# Mutating a minibinder against a sigma factor-like helix-turn-helix protein

The target was a sigma factor-like helix-turn-helix DNA-binding protein from Eubacteriales, possibly one domain of it.

Target sequence: MSQTLEQEVMERLPLWENIESGALLYALKQLDERERYVFLARVLDKRPFDVIGVQLGLSYKGAAAVYYRAIRKLKKSIEGVNGYDI

Starting binder: QRRIRIYIREIRRIFKKMSRRSRRIVREILSSAIDAMLDRLSDRIREDDDEGDEEAEQLIELFDLLLLLYIVLSD

This is the structural model for those sequences.
């Protein structure tokens, strides 16, 4: 049970304080830690990719690639949970 | 950070005034636009050097906004 993940998300996502659906939280759980870190750094802090890259030991392009991969996974997970595949 | 919270609250208020059908249509448009932008941005990573790529940063900022709208509509 990943109680720490839910607590971490709620503390890090004041941006979505009125999110009542579990779809976003579920989708964030499907990301690996690197993907989730990059996603939150972009969305919450608007942190440049070159800064994120230094923090993770990645190039600018490496950090951007992680972000785009995270978004593809996030969107697929959200769409699956919300039943928009009907 | 604080300005983004204000914008999200206003965006939610606007979306709640929309019909369920209208929200679904906008969500599908955003989903398609996000997919197209992901492909374009991924291609730029493979082709561009990192020097002086200001156009890519402008596209990423637009992408971040579209993603935010999509997430809010999907809640």
């Amino acid at each position: 049970m990943s109680q720490t993940l839910e607590q971490e998300v709620m503390e890090r996502l004041p941006l979505w304080e009125n999110i009542e659906s579990g779809a976003l939280l579920y989708a964030l759980k499907q990301l690996d830690e690197r993907e989730r870190y990059v996603f939150l750094a972009r969305v919450l802090d608007k942190r440049p990719f070159d800064v994120i890259g230094v923090q993770l030991g990645l190039s600018y392009k490496g950090a951007a690639a992680v972000y785009y991969r995270a978004i593809r996974k996030l969107k697929k997970s959200i769409e699956g949970v919300n039943g928009y595949d009907i | 950070q604080r300005r983004i919270r204000i914008y999200i609250r206003e965006i939610r208020r606007i979306f709640k005034k929309m019909s369920r059908r209208s929200r679904r249509i906008v969500r599908e448009i955003l989903s398609s636009a996000i997919d197209a932008m992901l492909d374009r941005l991924s291609d730029r990573i493979r082709e561009d050097d990192d020097e002086g790529d200001e156009e890519a940063e402008q596209l990423i900022e637009l992408f971040d906004l579209l993603l935010l709208l999509y997430i809010v509509l999907s809640d």

All structures and effects on binding described here were computed, and none was measured experimentally.

1. I4L/D64M greatly reduced predicted binding relative to the starting design, which served as the parent. No reliable complex could be modelled. Binder I4 had rested against target K46, while D64 had formed a salt bridge with target R42 and a hydrogen bond to target Y67. Methionine cannot replace that carboxylate, a plausible cause, although I4L may have contributed.

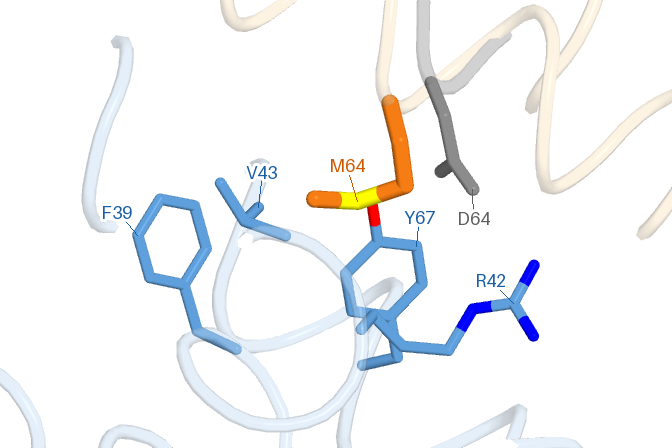
D64M overlaid on the parent's pose near target F39, R42, V43 and Y67, with the old side chain gray, the new one orange and target residues blue. The close-ups each come from a single predicted structure, whose polar contacts are dashed; the text follows the consensus of the predictions, so the two can differ.

2. R27F/D35W/I45Y/F63V was expected to hurt severely and gave no dependable pose. In the parent, R27 lay against target Y84, D35 paired with target K75, I45 fitted among target K61, A64, A65 and Y68, and F63 met target Y67 and I71. Losing the salt bridge or crowding the alanines with a tyrosine could each have been costly.

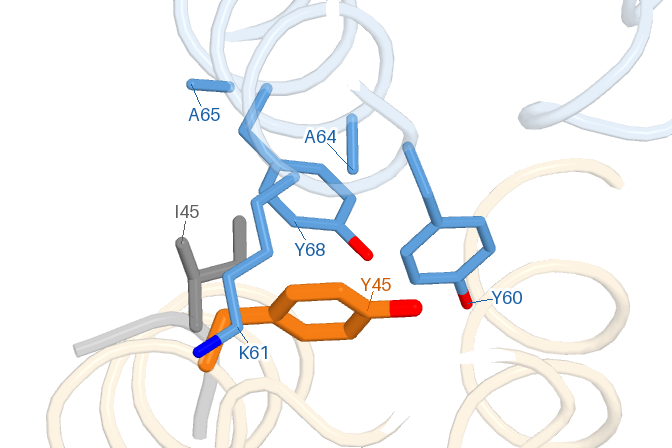
I45Y overlaid on the parent's pose beside target Y60, K61, A64, A65 and Y68.

3. With I34W/D50E, predicted binding fell sharply and the binder's placement became uncertain. I34, in helix 2, had packed against target K75, and the loop residue D50 against target K61. Since glutamate keeps the charge of aspartate, the bulky tryptophan seemed the likelier cause.

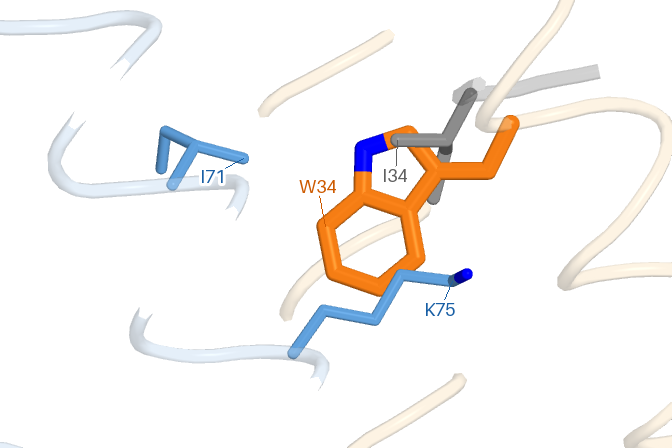
I34W with target I71 and K75.

4. R5T/D48E/L67H/I71A also greatly reduced predicted binding, leaving no trustworthy pose. R5 had contacted target P14, and D48 had shared a backbone hydrogen bond with target K61. In helix 3, L67 had met target I71, while the binder's own I71 had filled a patch formed by target W16, L24 and F39. Histidine and alanine probably covered these nonpolar surfaces less well.

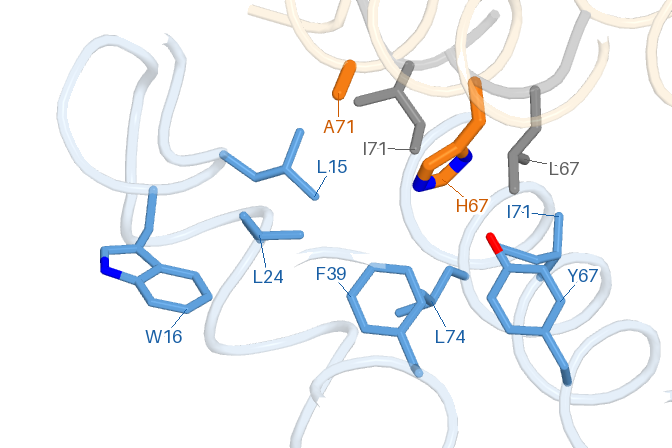
L67H/I71A among target L15, W16, L24, F39, Y67, I71 and L74.

5. I8L/R12H/S31P/L67R was expected to hurt badly, and no convincing complex emerged. I8 had packed on target L15, R12 had grazed target W16, N18 and I19, and S31 had hydrogen-bonded to target K75 and E79. Proline lacks the serine hydroxyl and could have distorted helix 2, while L67R placed a charge beside nonpolar target I71.

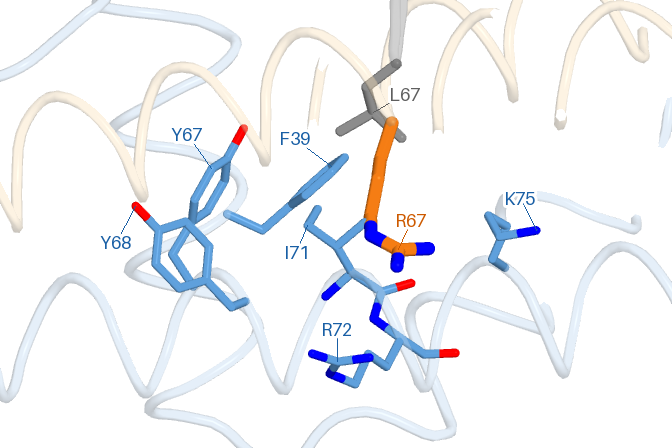
L67R overlaid on the parent's pose near target F39, Y67, Y68, I71, R72 and K75.

6. L67E/I71T left predicted binding about unchanged, but the binder adopted a different pose. E67 met target L13 and hydrogen-bonded to target Y67 instead of packing on target I71. T71 lay against target P14, away from the W16, L24 and F39 patch. The result therefore did not show that the original sites accepted polar side chains, and the parent was retained.

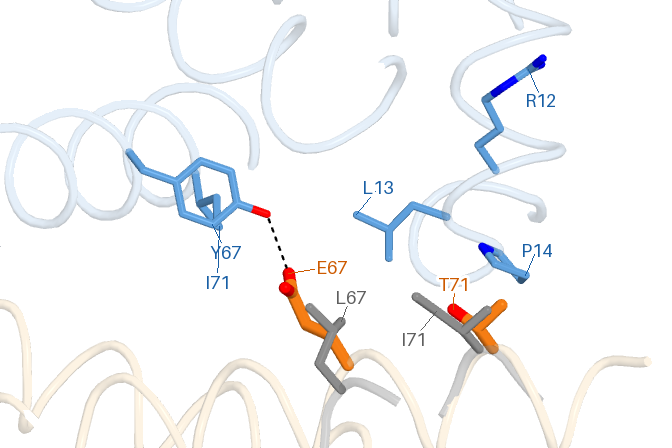
L67E/I71T with the old binder overlaid on the new pose, near target R12, L13, P14, Y67 and I71.

7. Predicted binding dropped steeply with I8M/S31Q/D64Y/L67W, which could not be placed reliably. The mutations altered the residues facing target L15, K75 and E79, R42 and Y67, and I71, respectively. As in step 1, the acidic partner of target R42 was removed, and two large rings on helix 3 may also have crowded the interface.

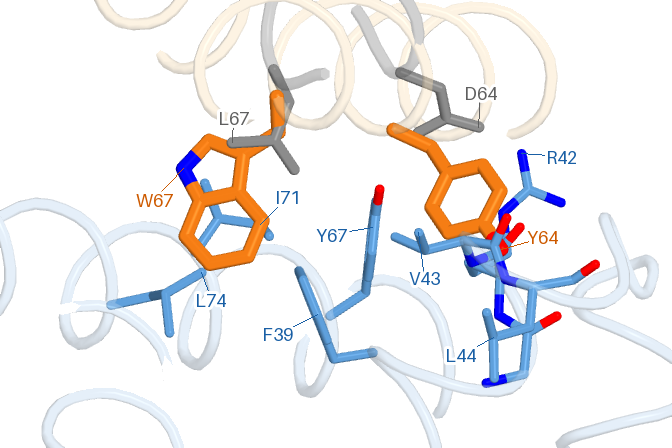
D64Y/L67W overlaid on the parent's pose near target F39, A41, R42, V43, L44, Y67, I71 and L74.

8. R5K/L38Q greatly reduced predicted binding, again without a credible pose. Lysine was a conservative replacement beside target P14. L38, however, had packed against target Y68, I71 and R72 and shared a backbone hydrogen bond with R72. A polar amide probably suited this closely surrounded position poorly.

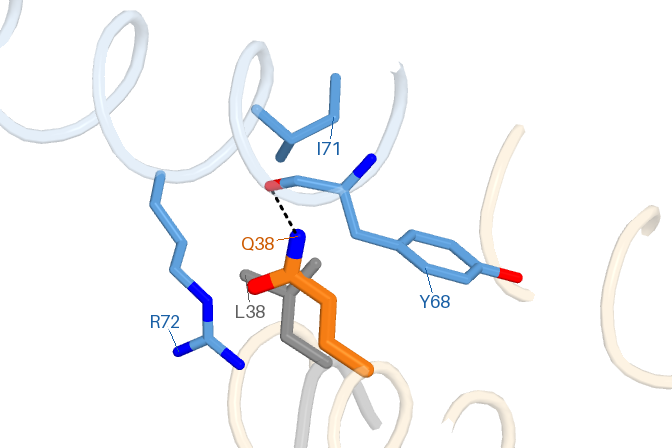
L38Q with target Y68, I71 and R72.

9. R27S/S31T/D48S/Y70D was expected to hurt heavily, and its binding mode was unresolved. The first three positions had contacted target Y84, K75 and E79, and K61, respectively. Y70 had lain across target K75 and E79, hydrogen-bonding to the latter. Aspartate removed the ring and brought a like charge toward E79, which may have contributed.

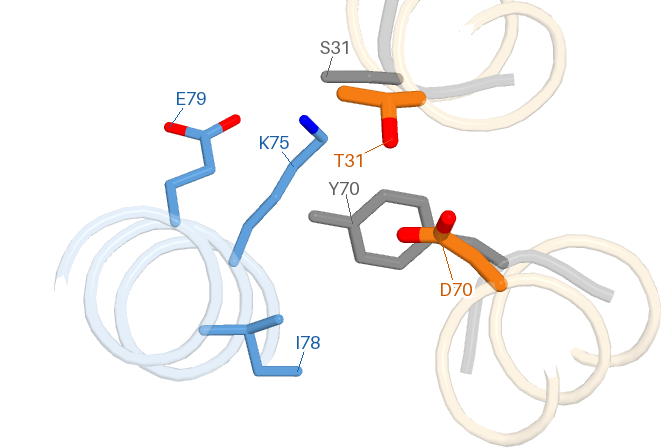
S31T/Y70D beside target K75, I78 and E79.

10. I8F/R12T made little difference to predicted binding and was not kept. F8 packed on target I19 in place of L15, T12 only brushed target N18, and binder D50 lost contact with target K61. This part of helix 1 apparently could exchange one nonpolar partner for another.

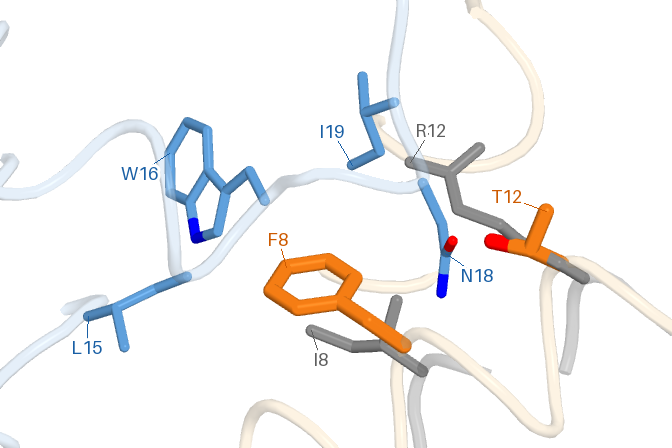
I8F/R12T near target L15, W16, N18 and I19.

11. R12V/I45Q/D64Y/L68W lowered predicted binding drastically and yielded no reliable arrangement. Binder R12 and L68 had made only glancing contacts, both including target W16. The likelier causes were a polar glutamine against target A64, A65 and Y68 and the renewed loss of the salt bridge to target R42, though neither was tested alone.

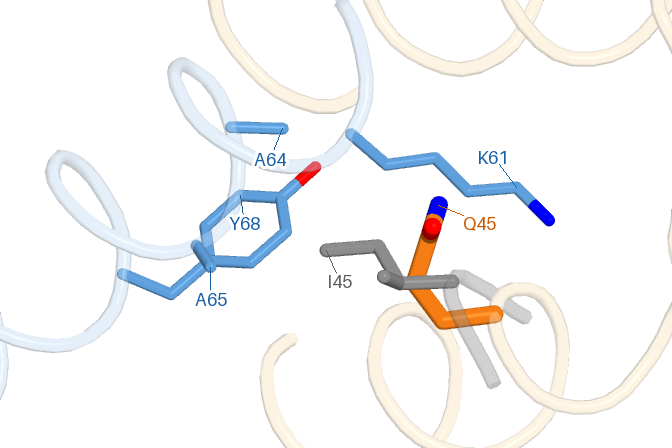
I45Q overlaid on the parent's pose beside target K61, A64, A65 and Y68.

12. Predicted binding was essentially unchanged by I8M/I60V, so the parent stood. M8 barely reached target L15, where isoleucine had packed. V60, one carbon smaller than its predecessor, still met target F49, suggesting that a short branched side chain sufficed there.

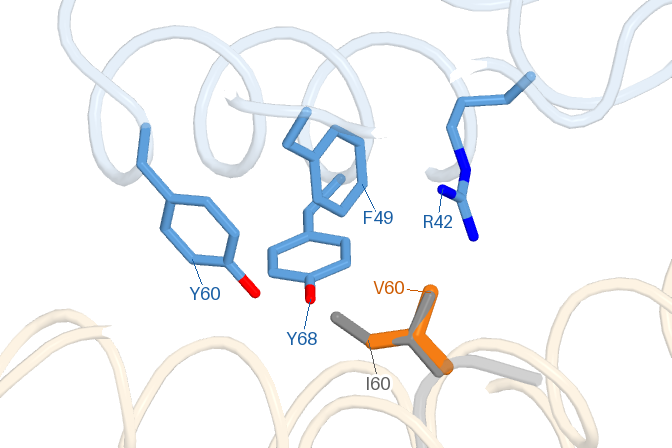
I60V with target R42, F49, Y60 and Y68.

13. L38V/L41F/E57K/L67T reduced predicted binding. V38 kept its packing on target R72 but lost the backbone hydrogen bond and the contacts with target Y68 and I71. F41 and T67 still met target Y68 and I71, respectively, while K57 gave up a faint contact with target Y60. Binder F63 gained target Y68, but D50's contact and I45's hydrogen bond with target K61 disappeared. Together with step 8, this suggested that position 38 needed both reach and hydrophobicity.

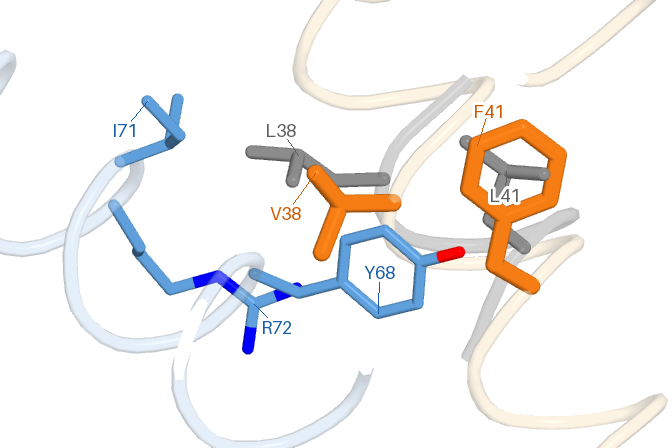
L38V/L41F beside target Y68, I71 and R72.

14. R5I/R9M improved predicted binding, and this variant became the parent. I5 packed on target P14 as arginine had, and M9 brushed target N18, whereas R9 had had no stable partner. Binder I8 lost contact with target L15, and D75 lost its hydrogen bond to the backbone of target S21. These contacts did not explain the gain, although replacing two charges with nonpolar groups may have suited the surface around target P14 and L15.

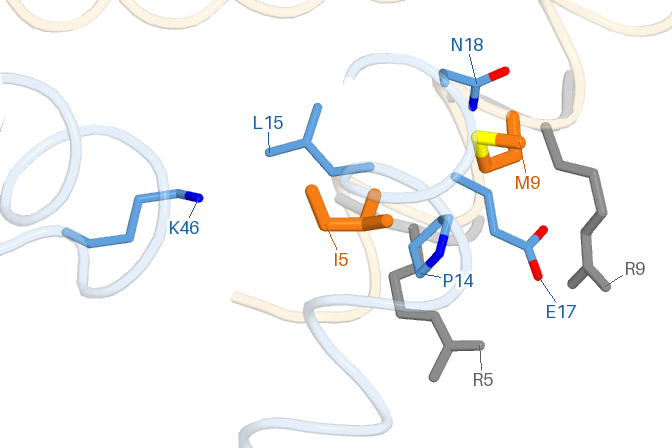
R5I/R9M near target P14, L15, E17, N18 and K46.

15. R2N/I60V was expected neither to help nor to hurt appreciably and was set aside. Neither residue at position 2 held a lasting contact with the target. V60 again preserved the packing on target F49, while binder L68 lost a contact with target L15.

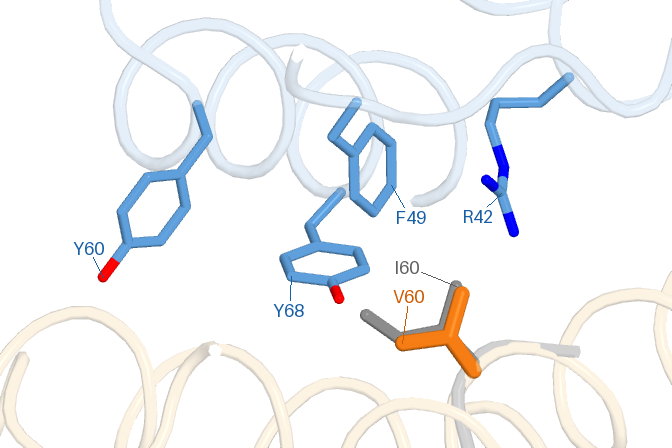
I60V among target R42, F49, Y60 and Y68.

16. Q1S/I60V was expected to help, and both mutations were carried forward. S1 gave up the slight touch of Q1 on target K46, V60 stayed against target F49, and binder V72 gained a contact with target L15. Because I60V had also appeared in two neutral steps, it could not be credited alone, and the contacts offered no clear explanation.

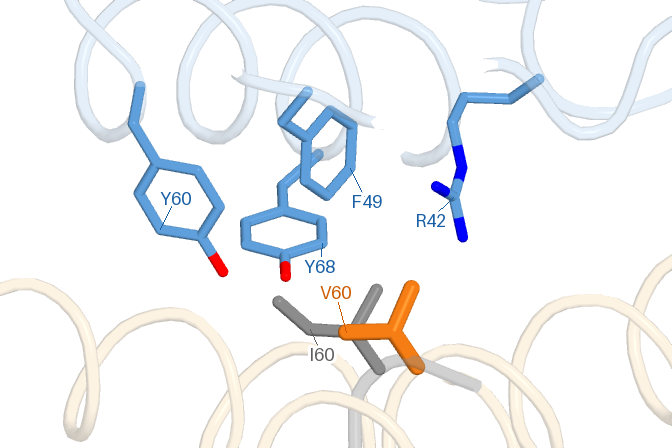
I60V near target R42, F49, Y60 and Y68.

17. R24Q/Y70R greatly reduced predicted binding, and no pose could be trusted. Binder R24 had lacked a steady target partner, which pointed to Y70R. Arginine might have paired with target E79, but it also brought positive charge toward target K75. Considered with Y70D, this suggested that the site preferred an aromatic ring to either charge.

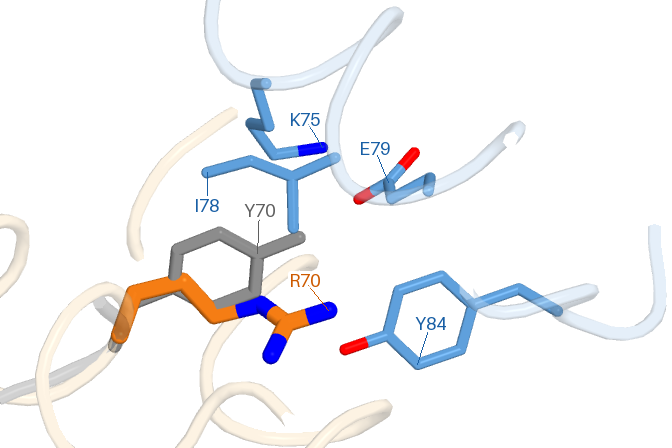
Y70R overlaid on the parent's pose beside target K75, I78, E79 and Y84.

18. I45L/F63L/Y70F/S74N improved predicted binding and gave a new parent. L45 lost target A64 but kept the other contacts, including the backbone hydrogen bond to target K61. L63 exchanged target Y67 for Y68 while staying on target I71. F70 gave up the hydrogen bond to target E79, kept its packing on K75 and E79, and added target I78. N74 also reached I78 and retained the backbone hydrogen bond to target N82. Elsewhere, binder V60 gained target Y68 and binder L67 gained target F39. Broader nonpolar packing probably accounted for the gain, but no single mutation could be credited.

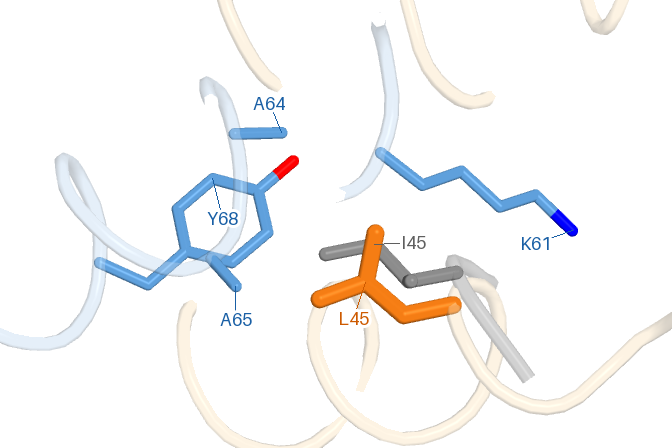
I45L with target K61, A64, A65 and Y68.

19. S22D/L67V left predicted binding about the same and was not adopted. Position 22 had no steady target contact before or after. V67 kept leucine's contacts with target F39 and I71, suggesting room for a smaller aliphatic residue, while binder D75 lost its packing on target S21.

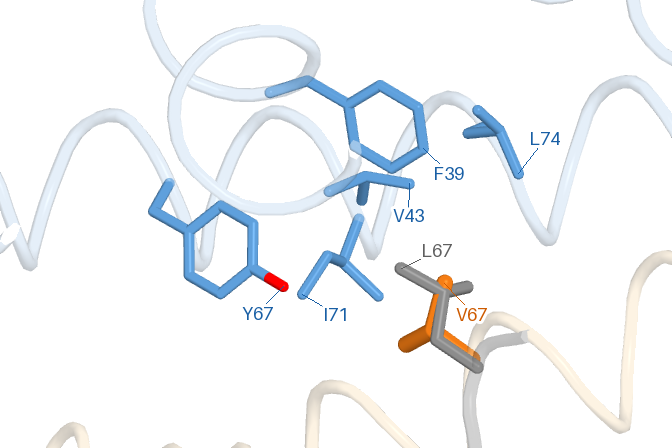
L67V among target F39, V43, Y67, I71 and L74.

The best design was that of step 18, carrying Q1S/R5I/R9M/I45L/I60V/F63L/Y70F/S74N. Its predicted binding was greatly improved over the start, and its interface was modelled with confidence.

Final binder: SRRIIIYIMEIRRIFKKMSRRSRRIVREILSSAIDAMLDRLSDRLREDDDEGDEEAEQLVELLDLLLLLFIVLND

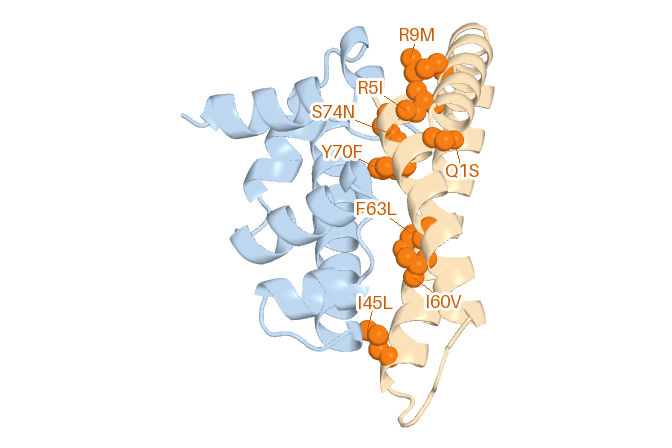
The final complex, with the target pale blue, the binder pale orange and side chains that differ from the start shown as orange spheres.

The predictions favored a broad nonpolar binder face with a few well-placed polar groups. Leucines at 38, 41, 45 and 63, together with V60, surrounded target Y68. Binder L67, L68 and I71 covered target L15, W16, L24, F39 and I71, and binder I5 and M9 both settled on target L15. An aromatic ring at 70, with no need for a hydroxyl, lay across target K75, I78 and E79. Binder D35, D39 and D64 paired with target K75, R72 and R42, respectively, while S31, S42, N74 and D75 supplied hydrogen bonds.

The predictions argued against removing the acid at 35 or 64, placing a charge at 70, shortening L38, putting glutamine at 38 or 45, or introducing proline at 31. Large rings at 34, 45 and 67 were also disfavored, whereas valine was tolerated at 60 and 67. Since every step combined mutations, these position-specific preferences remained inferences.